# Side-chain substitutions in a minibinder against a head-tail adaptor protein

How does a helical binder grip a surface made largely of β-strands? This site on a head-tail adaptor protein mixes acidic side chains, threonines and exposed backbone with patches of leucine and tryptophan. A binder has to cover the nonpolar parts while offering partners to the polar groups that it takes away from water.

Target sequence: MNAGLMDELVTVQQFTTTTDSNTGEKLQSWTTYSTPWARIQESESGSESVDSDRREAKQTVTFSLRYDSGITTKMRILWESKYYNIINIADLERRMYLRLQTELVQ

Starting design, a 94-residue minibinder: DEVPERVRRRLMKMAKFARKLKKEEEEVRKALEEEEEGRERAEAKLREIEDMKRMLREHFEDFLEENDGEVERILKNPELRKAYEEIKKVVYNQ

Predicted starting complex, target first:
Amino acid sequence: MNAGLMDELVTVQQFTTTTDSNTGEKLQSWTTYSTPWARIQESESGSESVDSDRREAKQTVTFSLRYDSGITTKMRILWESKYYNIINIADLERRMYLRLQTELVQ
Amino acid sequence: DEVPERVRRRLMKMAKFARKLKKEEEEVRKALEEEEEGRERAEAKLREIEDMKRMLREHFEDFLEENDGEVERILKNPELRKAYEEIKKVVYNQ
């Protein structure tokens, strides 16, 4: 466990929808939810995948951060000028940490 | 004599984040001066940048409190002092 190596600074973004009071138009944007320290683990998916079908070399990135109950899979992570969709959230060590499985947005 | 690697690494990461915020702010302000269209979007972006500066400021202040004994060594190291001053200028709008 390398939880003490949370030394990358990332941005967690949430998707916000507001309604223009004059036109009724919905305005949508990504806004910053938090900027936590995270530990980042990149995986090589091509050689260890046990999925039986395609040659999809999916690169997934796991971000481990301090527990925060407000983070959902509808949010995304901005790190090093790249966006990562949150696929799965696991809490660790009785709500001490979150592990976010993510997929790079292309 | 030397600043611990953990302390150095965090300081340099905050400095990198600060430089990115400063660059983005300069770009938005320049666009705002040159164009009247998109003013609301540019101002919303500036507010978002200020929110991120506030969050970075909190990290910087926690860092200073947690590493109070290392600040003198940081300031004696030219590279680390530059990072320290870069963060300070951004998070306190100096």

All structures and outcomes here are computed, so statements about binding describe predicted interface quality and rest on no experiment.

At the start, helix 1 of the binder faces the target's Asp7, Glu8, Leu9, Trp37 and Glu80, while helix 2 runs along the target from Thr31 to Trp37. Each round makes two substitutions in the best design so far and is compared with that design.

Round 1. Glu40Leu and Asp51Lys replace two acidic residues of helix 2, neither in steady contact with the target. The variant scores far below the starting design. Leu40 rests against the target's Asp20 and Glu25, and Lys51 hydrogen-bonds to the backbone of target Thr32. Elsewhere, binder Arg41 meets target Leu27, while binder Glu48 loses its packing against Thr32. The added contacts do not explain the drop, though the shift toward positive charge may contribute.

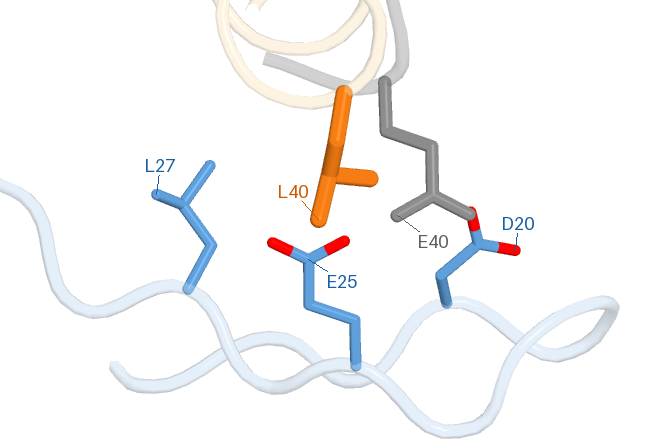
Glu40Leu near target Asp20, Glu25 and Leu27, with the old binder laid onto the new pose, the old side chain gray, the new one orange and target residues blue. Each close-up shows one of several predicted models, with close polar atoms joined by dashes; the text counts only contacts that most of the models share.

Round 2. Glu40Leu now comes with His59Asn in helix 2, where the histidine hydrogen-bonds to the target's Trp37 and the backbone of its Thr35. The pair is predicted to impair binding severely. The binder cannot be placed reliably, so there are no new contacts to read. Asparagine may be too short to bridge the same partners, but its effect cannot be separated from that of Leu40.

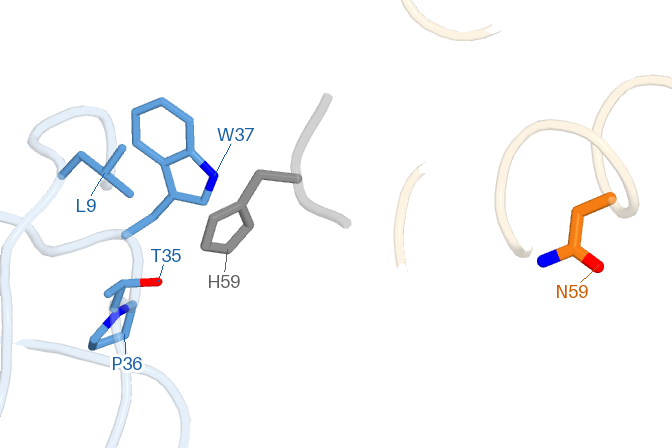
His59Asn laid onto the earlier pose, beside target Leu9, Thr35, Pro36 and Trp37.

Round 3. Met52Gln and Met55Pro change two methionines of helix 2. Both lie against target Thr32, and Met55 also covers target Ser34 and Thr35. The result falls far below the start, with no trustworthy bound arrangement. Proline is a likely culprit, since it lacks the amide hydrogen that a helix needs and cannot match methionine's reach.

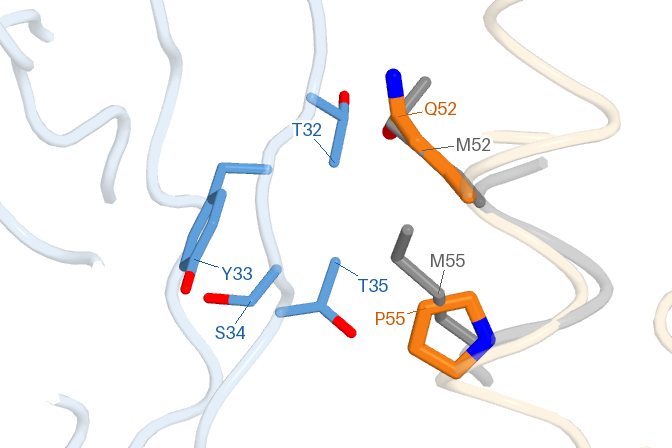
Met55Pro and Met52Gln laid onto the earlier pose, along target Thr32 to Thr35.

Round 4. Val3Ala, in the N-terminal loop, and Asp62Glu, in helix 2, alter residues with no lasting target contact. They are predicted to improve binding, and both are carried forward. Neither new residue settles against the target, so contacts offer no explanation. Glutamate favors helices more than aspartate does, which might steady helix 2.

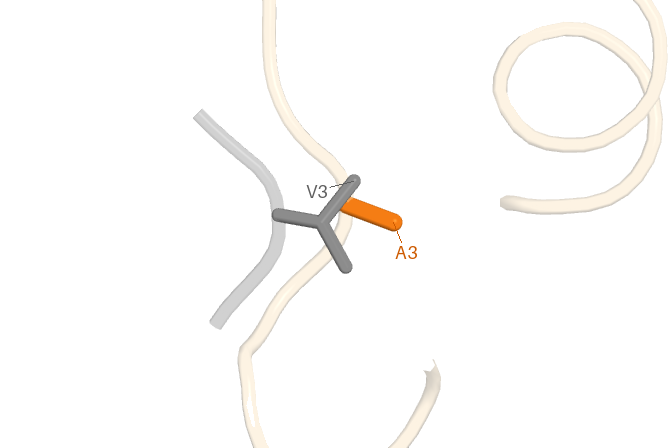
Val3Ala, with no target residue close enough to be drawn.

Round 5. Lys16Arg changes a helix 1 residue that forms a salt bridge with target Glu80. Glu48His changes a helix 2 residue that lies against target Thr31 and Thr32 and hydrogen-bonds to the latter's backbone and side chain. This variant scores far below the best design so far, and its placement is uncertain. Because arginine keeps the positive charge, the likelier cause is a histidine ring that fits poorly where the carboxylate accepted hydrogen bonds.

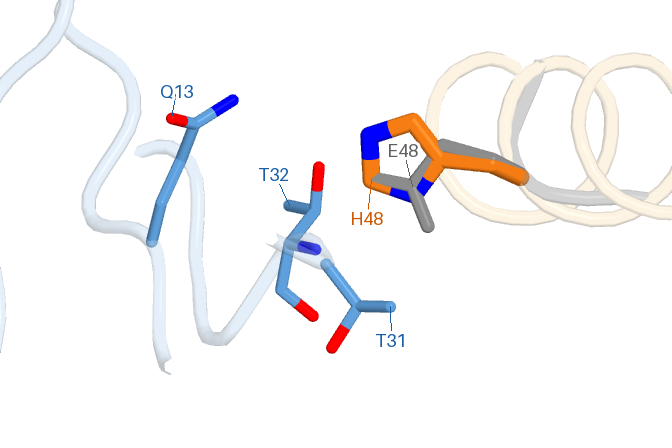
Glu48His laid onto the earlier pose, near target Gln13, Thr31 and Thr32.

Round 6. Arg9Asn and Lys20Phe both fall in helix 1, where Arg9 forms a salt bridge with target Asp7 and Lys20 grazes target Leu78 and Ser81. Together they are predicted to impair binding. Asn9 makes no steady contact, while Phe20 settles onto Leu78 and Ser81. The binder's Lys13, Lys16 and His59 gain some packing, but His59 loses its hydrogen bond to target Trp37. The extra packing may not repay the lost polar interactions.

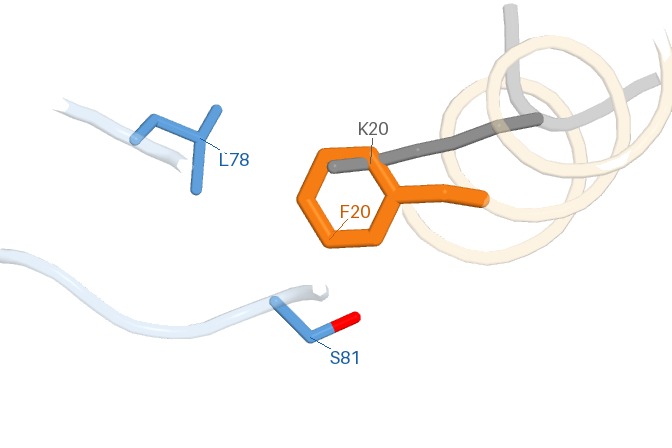
Lys20Phe beside target Leu78 and Ser81.

Round 7. Glu40Ala and Leu56Met both fall in helix 2. In the best design so far, Glu40 sits near the like charge of target Asp20, and Leu56 just brushes target Leu9. The variant scores far below that design. Ala40 has no steady partner, Met56 packs against Leu9, and binder Arg6 gains contact with target Asp7. Less repulsion and more packing would ordinarily help, so the contacts leave this result unexplained.

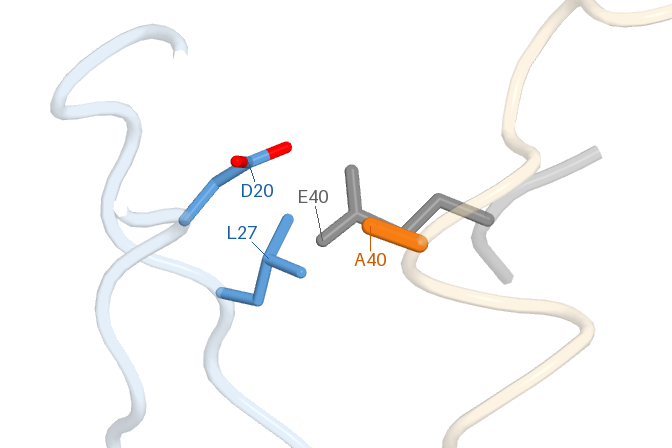
Glu40Ala near target Asp20 and Leu27.

Round 8. Arg9Leu replaces the arginine paired with target Asp7, and Glu48Pro replaces the glutamate bonded to target Thr32. A large loss of binding is predicted. Leu9 has no stable contact, and Pro48 makes only a hydrogen bond from its backbone to Thr32. The missing salt bridge, the lost side-chain hydrogen bonds and a proline within helix 2 could all contribute.

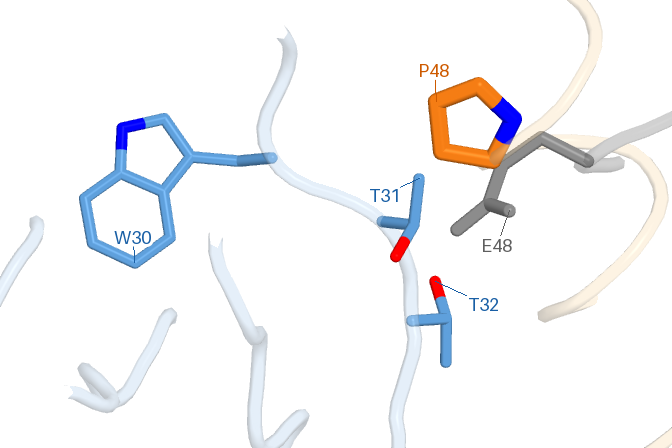
Glu48Pro beside target Trp30, Thr31 and Thr32.

Round 9. Met14Leu alters a helix 1 residue resting on target Trp37, while Glu40Lys reverses the charge next to target Asp20. The design scores far below the best so far and has no dependable pose. Branched leucine may fit the tryptophan less well than flexible methionine, or Glu40 may matter in a way that its contacts do not show.

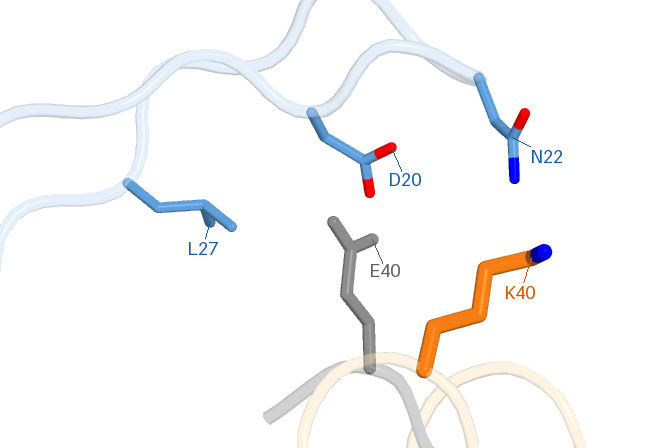
Glu40Lys near target Asp20, Asn22 and Leu27.

Round 10. Glu40Leu, beside target Asp20, is paired with Lys76Arg, at a helix 2 position with no steady target contact. The pair is predicted to impair binding greatly, and no reliable complex emerges. Since Lys76Arg is conservative, suspicion falls on position 40. Every variant lacking this glutamate fares badly, perhaps through an effect on the binder's own fold or charge balance, although none changes it alone.

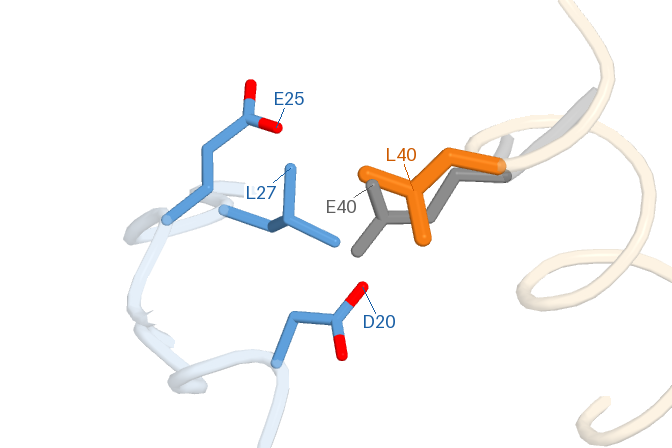
Glu40Leu with target Asp20, Glu25 and Leu27.

Round 11. Arg10Tyr and Lys20Tyr put two aromatic rings on helix 1. Arg10 forms a salt bridge with target Asp7, hydrogen-bonds to the backbone of target Met6 and lies against target Trp37; Lys20 lightly touches target Leu78 and Ser81. The variant scores below the best design so far. Tyr10 keeps the hydrogen bond and spreads over the target's Leu5, Met6, Asp7 and Trp37, while Tyr20 only skims Leu78. As in round 6, positive charge seems to be worth more here than added packing.

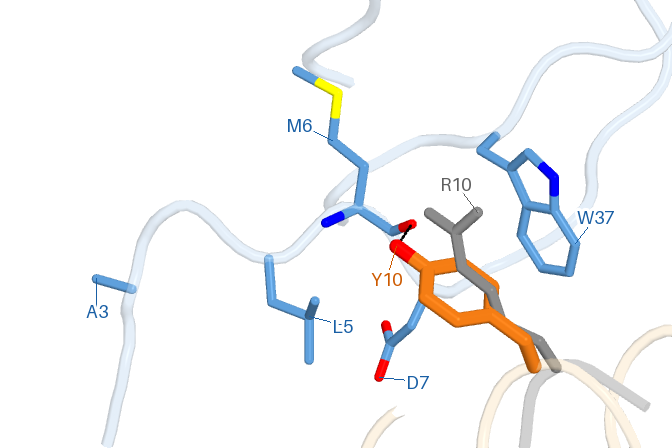
Arg10Tyr among target Leu5, Met6, Asp7 and Trp37.

Round 12. Glu48Asp and Met52Thr shorten two side chains a helical turn apart, the first hydrogen-bonded to target Thr32 and the second packed against it. The variant scores above the best design so far, and both substitutions are carried forward. Asp48 retains the hydrogen bonds to Thr32 and the contact with target Thr31. Thr52 adds its own hydrogen bond to Thr32, and binder Met55 now also reaches target Tyr33. Short polar side chains may let the helix sit more snugly against the strand, though the credit belongs to the pair.

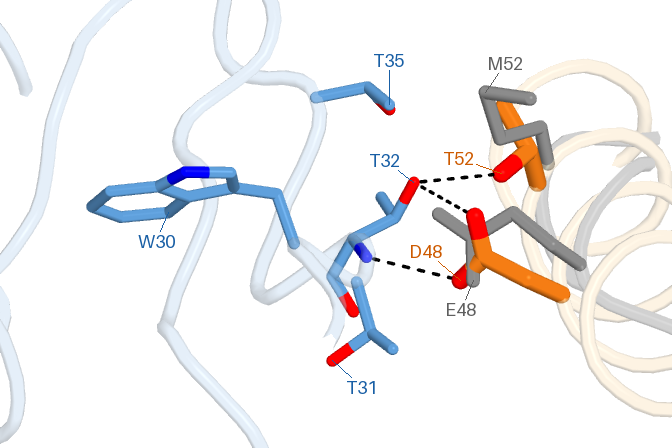
Glu48Asp and Met52Thr facing target Trp30, Thr31, Thr32 and Thr35.

Round 13. Lys13Ala changes a helix 1 lysine that lies against the target's Glu8 and Trp37 and forms a salt bridge with Glu8. Leu56Asn changes a leucine in marginal contact with target Leu9 and Thr35. Predicted binding falls sharply, leaving no well-defined pose. Alanine offers neither reach nor a polar group, and asparagine may disturb hydrophobic packing around position 56; either could be responsible.

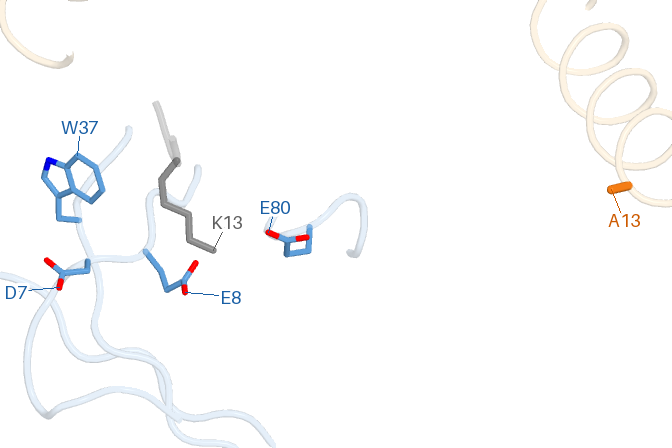
Lys13Ala laid onto the earlier pose, near target Asp7, Glu8, Trp37 and Glu80.

Round 14. Arg6Gln replaces a helix 1 arginine that touches target Leu5 and forms a salt bridge with target Asp7. Arg41Met replaces one in helix 2 that hydrogen-bonds to the backbone of target Gln28. The variant scores about level with the best design so far and is not kept. Gln6 bonds to the backbone of target Gly4, Met41 lies against target Leu27 and Ser29, and binder Arg9 loses its packing against Asp7. The new contacts appear to offset the lost ones.

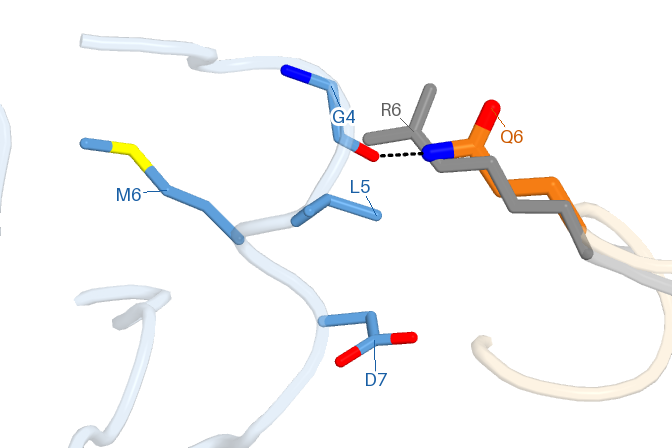
Arg6Gln beside target Gly4, Leu5, Met6 and Asp7.

Round 15. Lys20Ala trims a side chain that now grazes target Glu80 and Ser81, and Met55Val shortens one that spans the target from Thr32 to Thr35. The pair is predicted to impair binding severely. Ala20 makes no steady contact, and Val55 scarcely reaches Thr35. Binder Glu40 also loses its contact with target Leu27, and binder His59 loses a hydrogen bond to Thr35. Valine is the likelier cause, being too short to cover the strand and less suited to a helix.

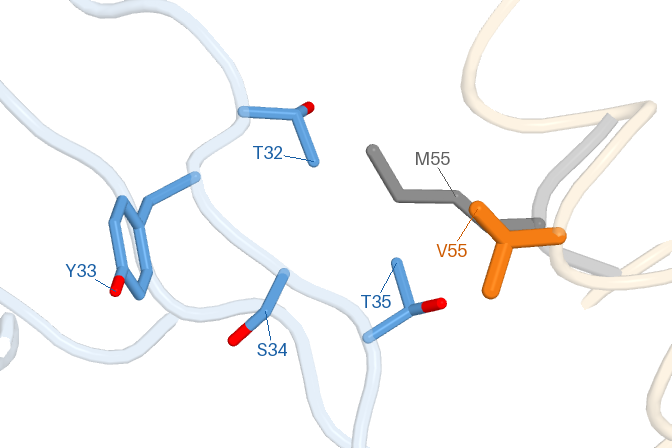
Met55Val opposite target Thr32, Tyr33, Ser34 and Thr35.

Round 16. Arg9Lys and Arg41Lys exchange one basic side chain for another. Arg9 now rests against target Asp7, and Arg41 bonds to the backbone of target Gln28. Predicted binding is essentially unchanged, and the arginines stay. Lys9 packs against Asp7 and forms a salt bridge with it, while Lys41 leans on target Leu27. Read alongside rounds 6 and 8, this suggests that positive charge matters more at position 9 than the exact side chain.

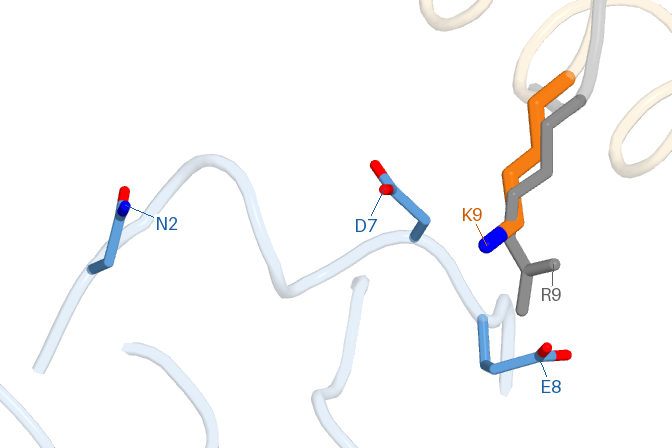
Arg9Lys near target Asn2, Asp7 and Glu8.

Round 17. Lys13Asn replaces the lysine on target Glu8 and Trp37, and Asp48Ser replaces the aspartate on target Thr31 and Thr32. The variant roughly ties with the best design so far and is not adopted. Ser48 reproduces the aspartate's contacts, suggesting that this position needs hydrogen bonding more than charge. Asn13 bonds to the backbone of target Asp7. Binder Lys16 gains a salt bridge with Glu8 and packing against target Glu80, and binder Arg10 packs against Asp7. These gains may balance the loss of the lysine and of two other contacts, binder Glu40 with target Leu27 and binder Met55 with target Tyr33.

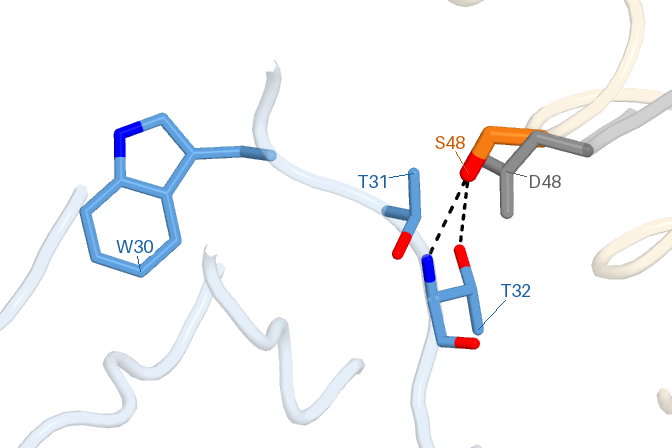
Asp48Ser beside target Trp30, Thr31 and Thr32.

The best design overall comes from round 12 and carries Val3Ala, Glu48Asp, Met52Thr and Asp62Glu. It scores above the start, and its interface is predicted with confidence.

Final sequence: DEAPERVRRRLMKMAKFARKLKKEEEEVRKALEEEEEGRERAEAKLRDIEDTKRMLREHFEEFLEENDGEVERILKNPELRKAYEEIKKVVYNQ

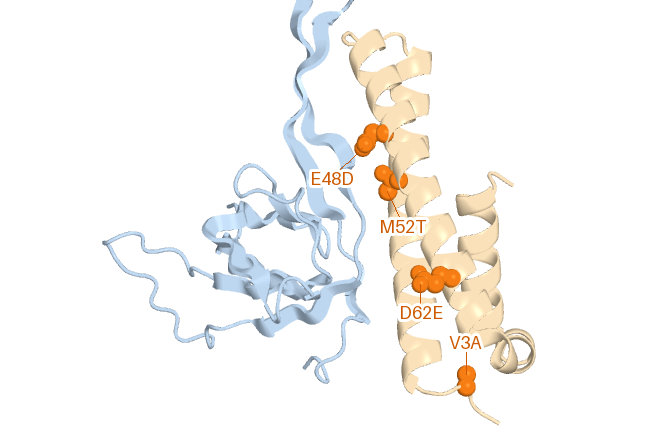
The whole final complex, with the target pale blue, the binder pale orange and the side chains that differ from the start as orange spheres.

For this target, the predictions favor a binder whose helix 1 is basic, with Arg6, Arg9, Arg10, Lys13 and Lys16 facing the target's Asp7, Glu8 and Glu80. Arginine is favored at position 10, and arginine or lysine at 9, whereas 6 and 13 tolerate a neutral amide in variants that form other contacts. Beside them, the binder's Met14 and Phe17 give nonpolar cover to the target's Trp37 and Leu9.

On helix 2, the predictions favor short hydrogen-bonding side chains opposite target Thr32: aspartate or serine at 48 and threonine at 52. They also favor a long, flexible methionine at 55 and a histidine at 59 that bridges target Thr35 and Trp37. Position 41 is permissive, while Glu40 and Leu56 seem best retained, for reasons the contacts do not reveal. The predictions disfavor proline in helix 2 and, in helix 1, trading the positive charges at 9, 10 and 20 for nonpolar or aromatic groups. Because every substitution comes with a partner, each of these preferences remains an inference.